A minibinder against a carboxypeptidase-like regulatory domain

The surface covered by the binder was a stretch of β-strands and their flanking loops on a carboxypeptidase-like regulatory domain-containing protein from Aeoliella straminimaris. It offered exposed backbone, hydrophobic side chains and scattered charges.

Target sequence: MNRPGFSRLAFSMAAALLLSGCSTSDPMAVVTGVVTVGTTPVGPCSVQFHPVGGGRPIATTTEGEGSYQIALPPGTYNVVVRPSVHLPEGWKEGDPVPDPPVAVPKDYTQATTTKLQVKVEQPQDFTKDLQM

Starting binder, 83 residues: EITLYKEKGKLYFEVKGKDGKEYIVYIKVNKDDPDYFSVQIIDEDNNSFPFDEDKDEIIDIVSSMIGVEEDEIEDAVQKVLNQ

Co-folded model of the target and the binder:
């Protein structure tokens, strides 16, 4: 007998969020999207959101098909993408690290050179795909 | 909750993120630029997320990416620096 118990846990977490929702100053937007090089999804990868003008970066990872979700306060962010690699069984620290399966163009791997930008003007959820 | 290990002169720790997933974090000082750390975060599926950042950004990036308290990451980084 299959039970959707994990879905029920997600329902409970949503109810907890609703309990915090009186006259709030919750300045966060949940931003979702897909990270691609051309039309090819990049995943898993890290996605770093660096505030323009300085400040504290916020990071997340993508799923294997390049999808991401992150909560961001209002602001403008330069977006850095760095691919992950899958470590072989038995890998130990000090062993060679494999090359990533999808090459991310070098300019997108640095906050000072990336052309990816996300602007959050209001704390309202939206979709932003990140095409490199 | 962070579990710190030292093996063969290298520091790493195991940590459970706020998402309930387990992570292994290796942090090493970059000898060519000691203001920057080489970081490798390994998830439960053996995916490695490598990056180089200055120490202040490491705390912010690691904390936000895996959902661990900043104080815990800061304490671990400090132990790497004192090695």
């Amino acid at each position: 007998m299959n039970r959707p118990g994990f879905s029920r846990l997600a329902f409970s977490m949503a109810a907890a969020l609703l309990l915090s929702g009186c006259s709030t100053s919750d300045p966060m937007a949940v931003v979702t999207g897909v990270v691609t090089v051309g039309t090819t999804p990049v995943g898993p990868c890290s996605v770093q959101f660096h505030p323009v003008g300085g400040g504290r970066p916020i990071a997340t990872t993508t799923e294997g098909e390049g999808s991401y979700q992150i909560a961001l306060p209002p602001g403008t962010y330069n977006v850095v993408v760095r691919p992950s690699v899958h470590l072989p069984e038995g890998w130990k620290e000090g062993d060679p690290v494999p090359d990533p399966p999808v090459a991310v163009p070098k300019d997108y791997t640095q906050a000072t050179t990336t052309k990816l930008q996300v602007k959050v003007e209001q704390p309202q959820d939206f979709t932003k795909d990140l095409q490199m | 909750e962070i579990t710190l290990y030292k093996e063969k002169g290298k520091l790493y720790f195991e940590v459970k993120g706020k998402d309930g997933k387990e992570y292994i974090v290796y942090i090493k000082v970059n000898k060519d630029d000691p203001d920057y750390f080489s970081v490798q975060i390994i998830d439960e599926d053996n995916n490695s997320f490598p990056f180089d950042e200055d120490k202040d950004e490491i705390i912010d990036i690691v904390s936000s990416m895996i959902g661990v308290e900043e104080d815990e990451i800061e304490d671990a980084v400090q132990k790497v620096l004192n090695q």

All structures and binding effects described here came from computational prediction, and none was measured.

In the starting model, the binder's fifth strand paired through N46 and S48 with the backbone of target L87 and V85. Binder F49 lay among target P44, C45, S46, T61 and S84, while F51 and E53 met target R82. The binder's first helix ran along target residues 56 to 61, and its D60 and E70 formed salt bridges with target R56. At the other end, the binder's sheet met target W91 and E93. Each mutant was made from, and compared with, the best design so far, called the working design. All mutations were in the binder.

The mutant F51Y/D60E was predicted to bind much more weakly than the starting design. The tyrosine left target R82 and hydrogen-bonded to target S46. The glutamate, a methylene longer than aspartate, stayed against target R56 and P57 but lost the salt bridge, so keeping the charge had not preserved the pairing. Either change could have been costly.

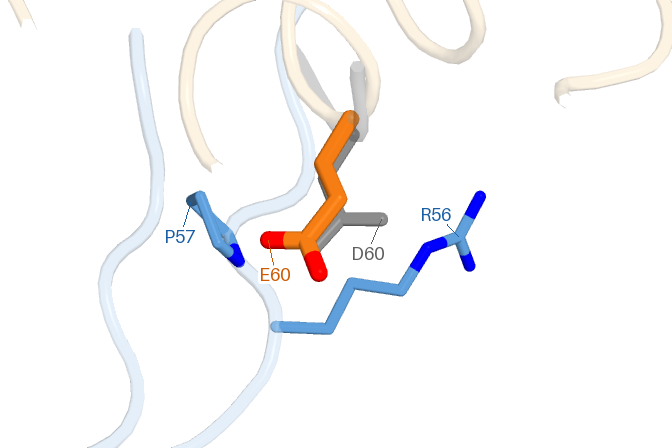
D60E beside target R56 and P57, with the old side chain gray, the new one orange and target residues blue. Here and below, any dashes link polar atoms that lie close in one sampled model; a bond that most other predictions lack is treated as absent in the text.

N47Y/S64N was predicted to be harmful. Y47 rested against target P44 and H86, giving up a hydrogen bond to H86. The small S64 had fitted against target I58 and bonded to the backbone of A59, whereas asparagine only grazed them, perhaps being too large for the space. Binder E53 also lost its salt bridge to target R82.

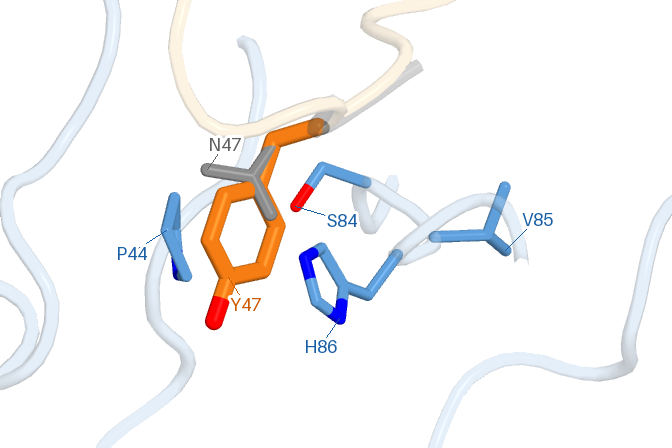
N47Y with target P44, S84, V85 and H86.

For Q40M/F51W/E53D/E70V the predicted effect was negative. Methionine kept the contact with target W91, and tryptophan touched target Q48 as well as R82. However, the shorter D53 no longer reached target R82, and valine could not pair with target R56. The lost salt bridges may have outweighed the extra packing.

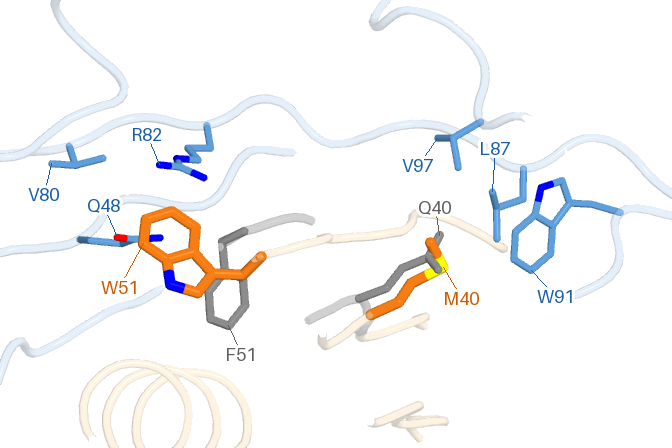
F51W and Q40M with target Q48, R82, L87 and W91.

K10V/S48G was predicted to bind more tightly and became the working design. Valine touched target E93, as lysine had. Glycine gave up side-chain contact with target L87 but kept the backbone bond to V85. Binder Y26 gained contact with target W91 and binder M65 with target S46, while the hydrogen bonds to target H86 disappeared. Removing the serine side chain may have let the binder settle differently, although K10V could also have contributed.

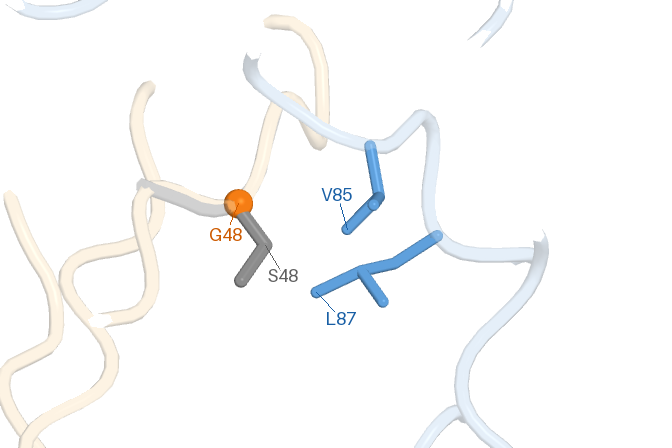
S48G beside target V85 and L87.

Q40I/F51K was predicted to be strongly deleterious. Isoleucine touched target L87 in addition to W91. Lysine, like the earlier tyrosine, exchanged contact with target R82 for a hydrogen bond to target S46, and binder M65 lost its contact with that serine. Replacing an aromatic ring with a positive charge near an arginine was the likelier problem.

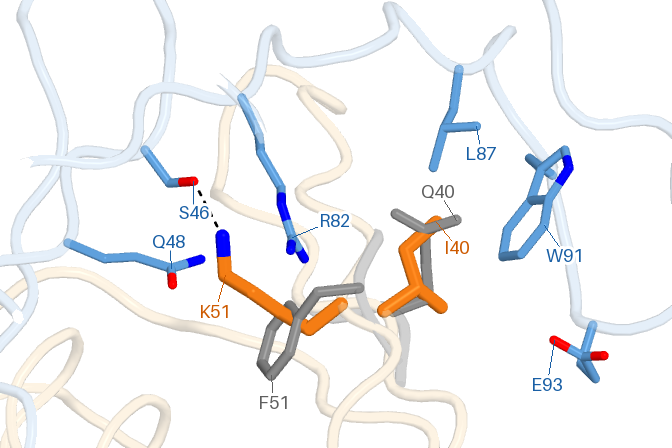
Q40I and F51K with target S46, R82, L87 and W91.

G48V/E70Q was predicted to weaken binding. Valine added contacts with target V85 and L87, but the binder shifted, regaining its bonds to target H86 while Y26 and K28 lost their hold on the W91 and E93 end of the target loop. Q70 reduced the salt bridge with target R56 to a hydrogen bond. Both bulk at the strand pairing and the missing charge were plausible causes.

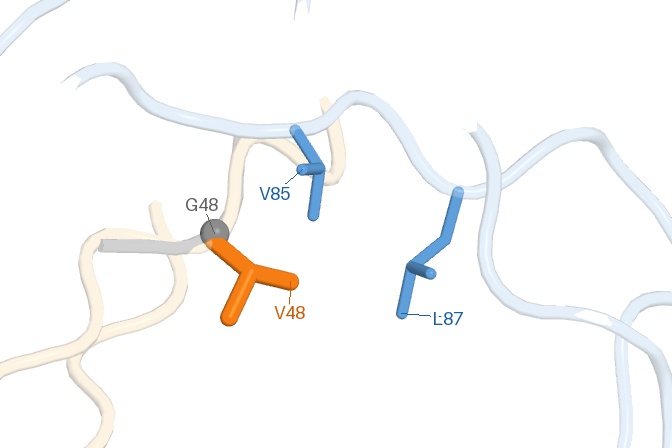
G48V beside target V85 and L87.

D45H/E53D was predicted to be neutral, and the working design was kept. Either residue at binder position 45 only brushed target H86. Binder E53 by now made just a glancing contact with target Q48, so shortening it probably had little to take away.

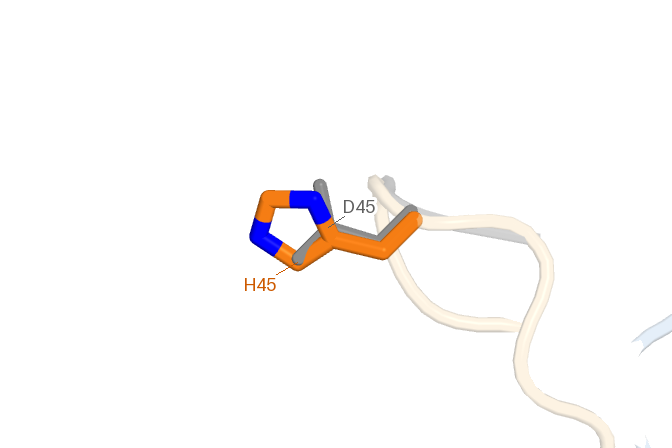
D45H, with no target residue close enough to be drawn.

The predicted effect of G48A/E53N/I61V/E70A was negative. Alanine 48 touched target L87, V61 added target Q48 to its contact with P57, and N53 only skimmed target Q48 and R82. A70 abandoned target R56, binder Y26 and Q40 came off target W91, and binder F51 left target R82. Again a side chain at 48 accompanied poorer contact with W91, but the simultaneous loss of E70 left the cause open.

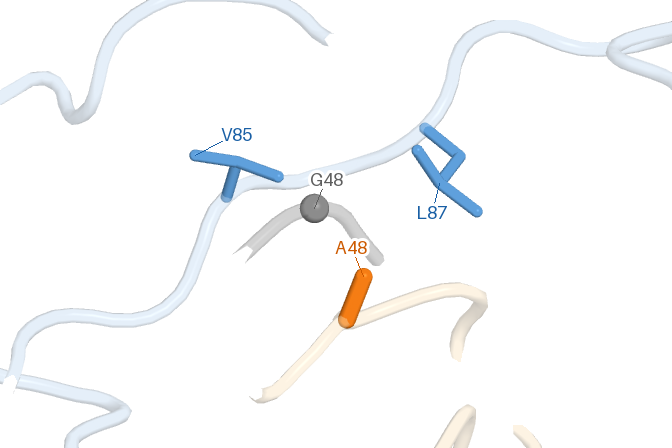
G48A beside target V85 and L87.

D33K/E53N was predicted to be beneficial, and both mutations were carried forward. N53 now hydrogen-bonded to target Q48, and neighbouring binder D52 formed a salt bridge with target R82. Loop position 33 had no lasting target contact before or after. The new bonds suggested that the gain lay around N53, though the same mutation had made no such bond in the previous mutant.

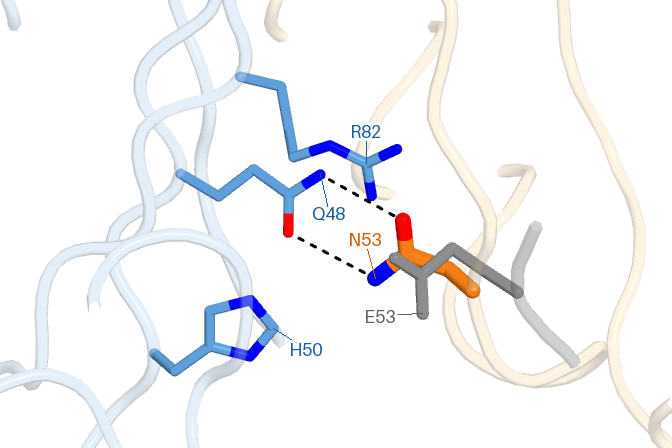
E53N with target Q48, H50 and R82.

E7V/K28R/N46Q/E70A was predicted to bind more weakly. Q46 added hydrogen bonds to the backbone of target L87 and P88 and reached E89, while R28 kept the salt bridge to target E93. Against that, V7 lost a salt bridge to target K92, A70 lost the one to target R56, and binder N53 let go of target Q48. Removal of E70 was the feature shared with several earlier setbacks.

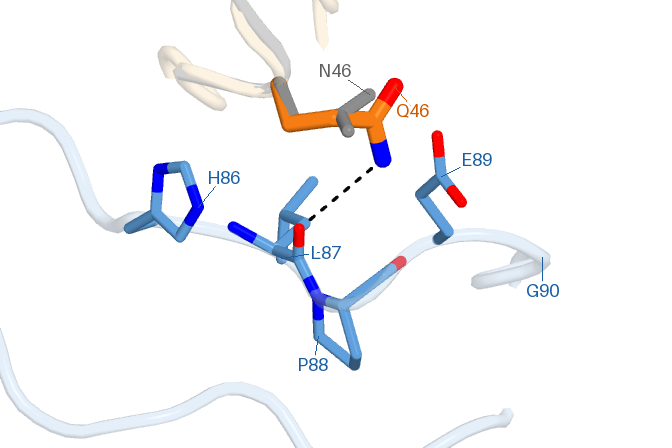
N46Q beside the target loop from H86 to G90.

Q40L/N47T/F49Y/I61V was predicted to be helpful and became the working design. Leucine kept contact with target W91, a suitable hydrophobic partner, but not with L87. T47 remained marginal to the interface, and Y49 occupied the same site as phenylalanine, among target P44, C45, T61 and S84. V61 again touched target Q48 as well as P57. These modest changes did not single out a cause. The salt bridge from binder E7 to target K92 was lost here too, suggesting that it was dispensable.

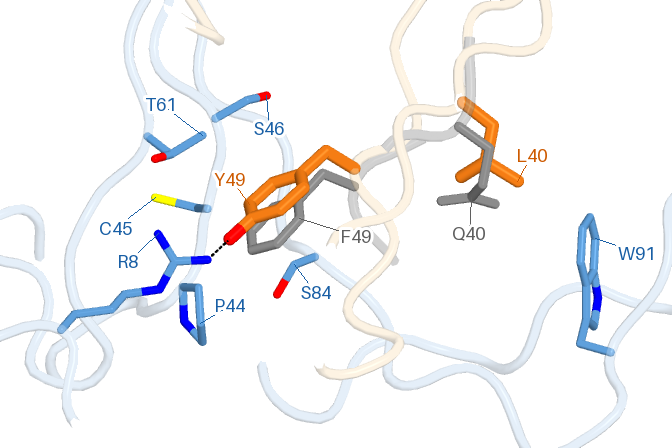
F49Y and Q40L with target P44, C45, T61, S84 and W91.

Y5H/E57D was predicted to be harmless but no improvement, and was not kept. Binder position 5 lay away from the target, and D57 leaned on target P57 as glutamate had. The binder shifted, but the shorter acid apparently served equally well.

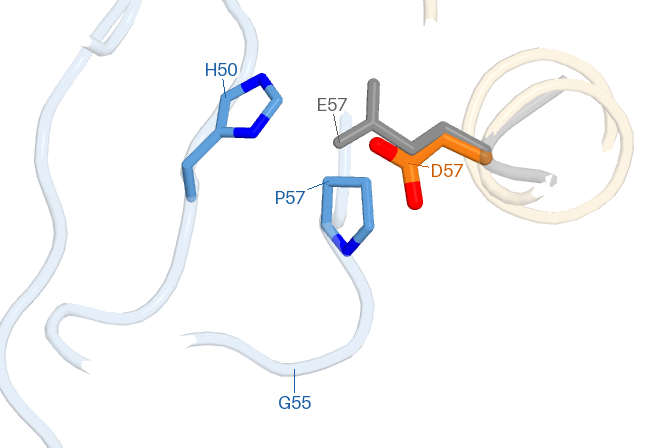
E57D with target H50, G55 and P57.

Y5H/N46K left predicted binding essentially unchanged and was also set aside. H5 again had no stable target contact. K46 lost the side-chain contact with target L87 but kept the backbone hydrogen bond, which does not require a particular side chain.

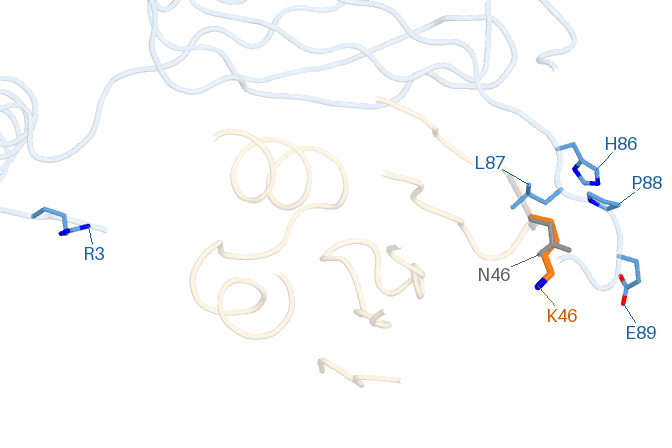
N46K with target H86, L87, P88 and E89.

For K21M/F51A the predicted effect was strongly negative. Binder K21 had only brushed target F11, and F51 was by now only lightly touching target S46, Q48 and R82. Yet the binder moved, Y49 lost target P44 and C45, and D52 lost its salt bridge to target R82. The phenyl ring may have supported the surrounding interface more than its direct contacts implied.

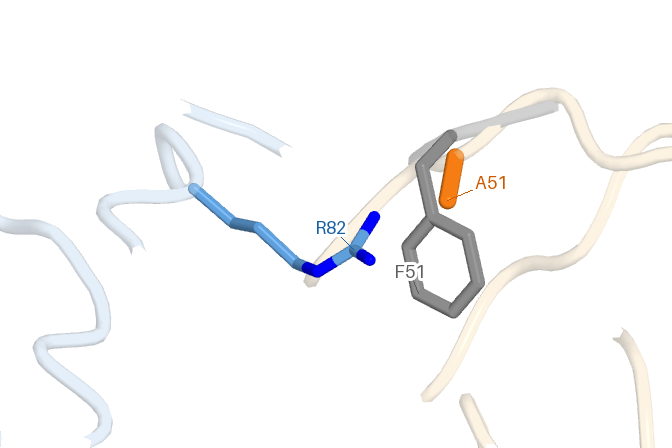
F51A near target R82, with the old binder laid onto the new pose.

N46G/E57K was predicted to be deleterious. Glycine retained the backbone bond to target L87 but lost the side-chain contact, and K57 still touched target P57. The binder shifted, bringing its P50 against target V85. Since N46K had shed the same contact harmlessly, glycine's flexibility or the charge reversal near target R56 seemed more likely explanations.

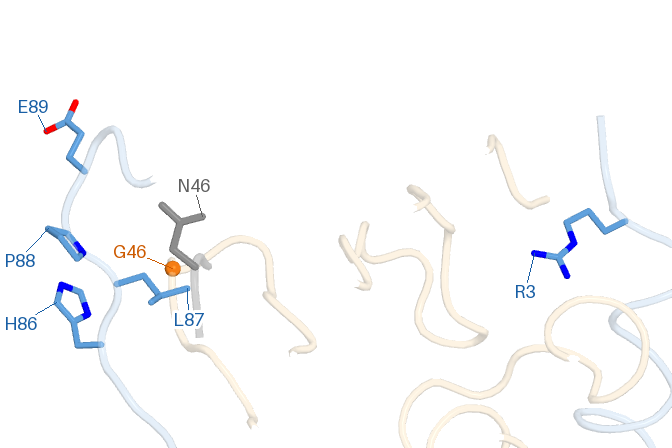
N46G with target H86, L87, P88 and E89.

I24V/E44K/E57K/D60Q was predicted to bind far more weakly. Binder positions 24 and 44 made no persistent target contact in either form. K57 gained a hydrogen bond to the backbone of target G55, but Q60 lost the salt bridge to target R56, the binder moved, and its N53 separated from target Q48. Stripping acids from the helix facing R56 probably accounted for much of the loss.

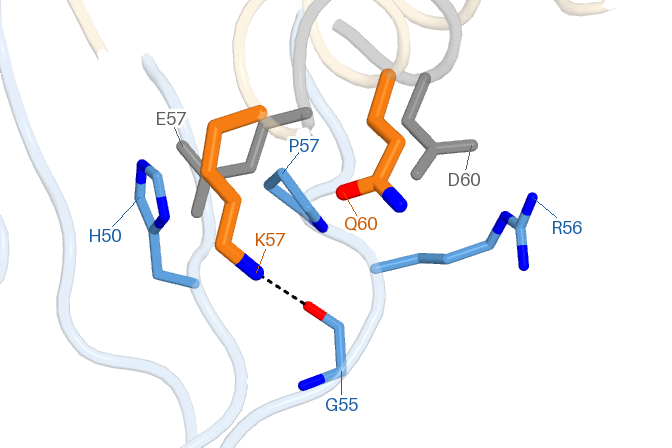
D60Q and E57K with target H50, G55, R56 and P57.

The best design overall was therefore the one carrying K10V/D33K/Q40L/N47T/S48G/F49Y/E53N/I61V. It was predicted to bind much more tightly than the starting design, with a confidently modelled interface.

Final binder: EITLYKEKGVLYFEVKGKDGKEYIVYIKVNKDKPDYFSVLIIDEDNTGYPFDNDKDEIIDVVSSMIGVEEDEIEDAVQKVLNQ

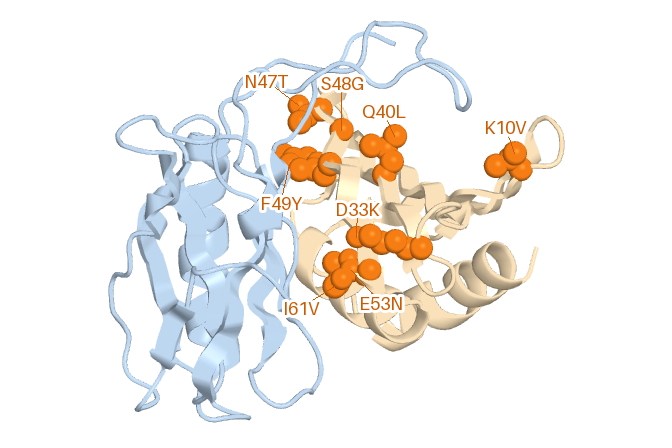
The final complex, with the target pale blue, the binder pale orange and side chains that differ from the start as orange spheres.

Because the mutations came in groups, the preferences of this target remained inferences. The predictions favored a binder strand paired with the backbone of target V85 and L87, with glycine at binder position 48 and an aromatic ring at 49 against target P44, C45, T61 and S84. Binder Y26, L40 and I42 supplied a hydrophobic face for target W91, with K28 pairing with target E93. Binder D52 and N53 provided an acid for target R82 and an amide for target Q48. Along the first helix, compact V61 and S64 and the longer, hydrophobic M65 followed target residues 57 to 61.

The most consistent predicted preferences were for phenylalanine at binder position 51 and for the acids D60 and E70 facing target R56, since every mutant that altered one of them fared worse, even with glutamate at 60. The predictions also argued, less firmly, against lysine at binder position 57, added bulk at 48 or 64, and glycine at 46. Extra contacts did not appear worth having when these anchors were lost along the way.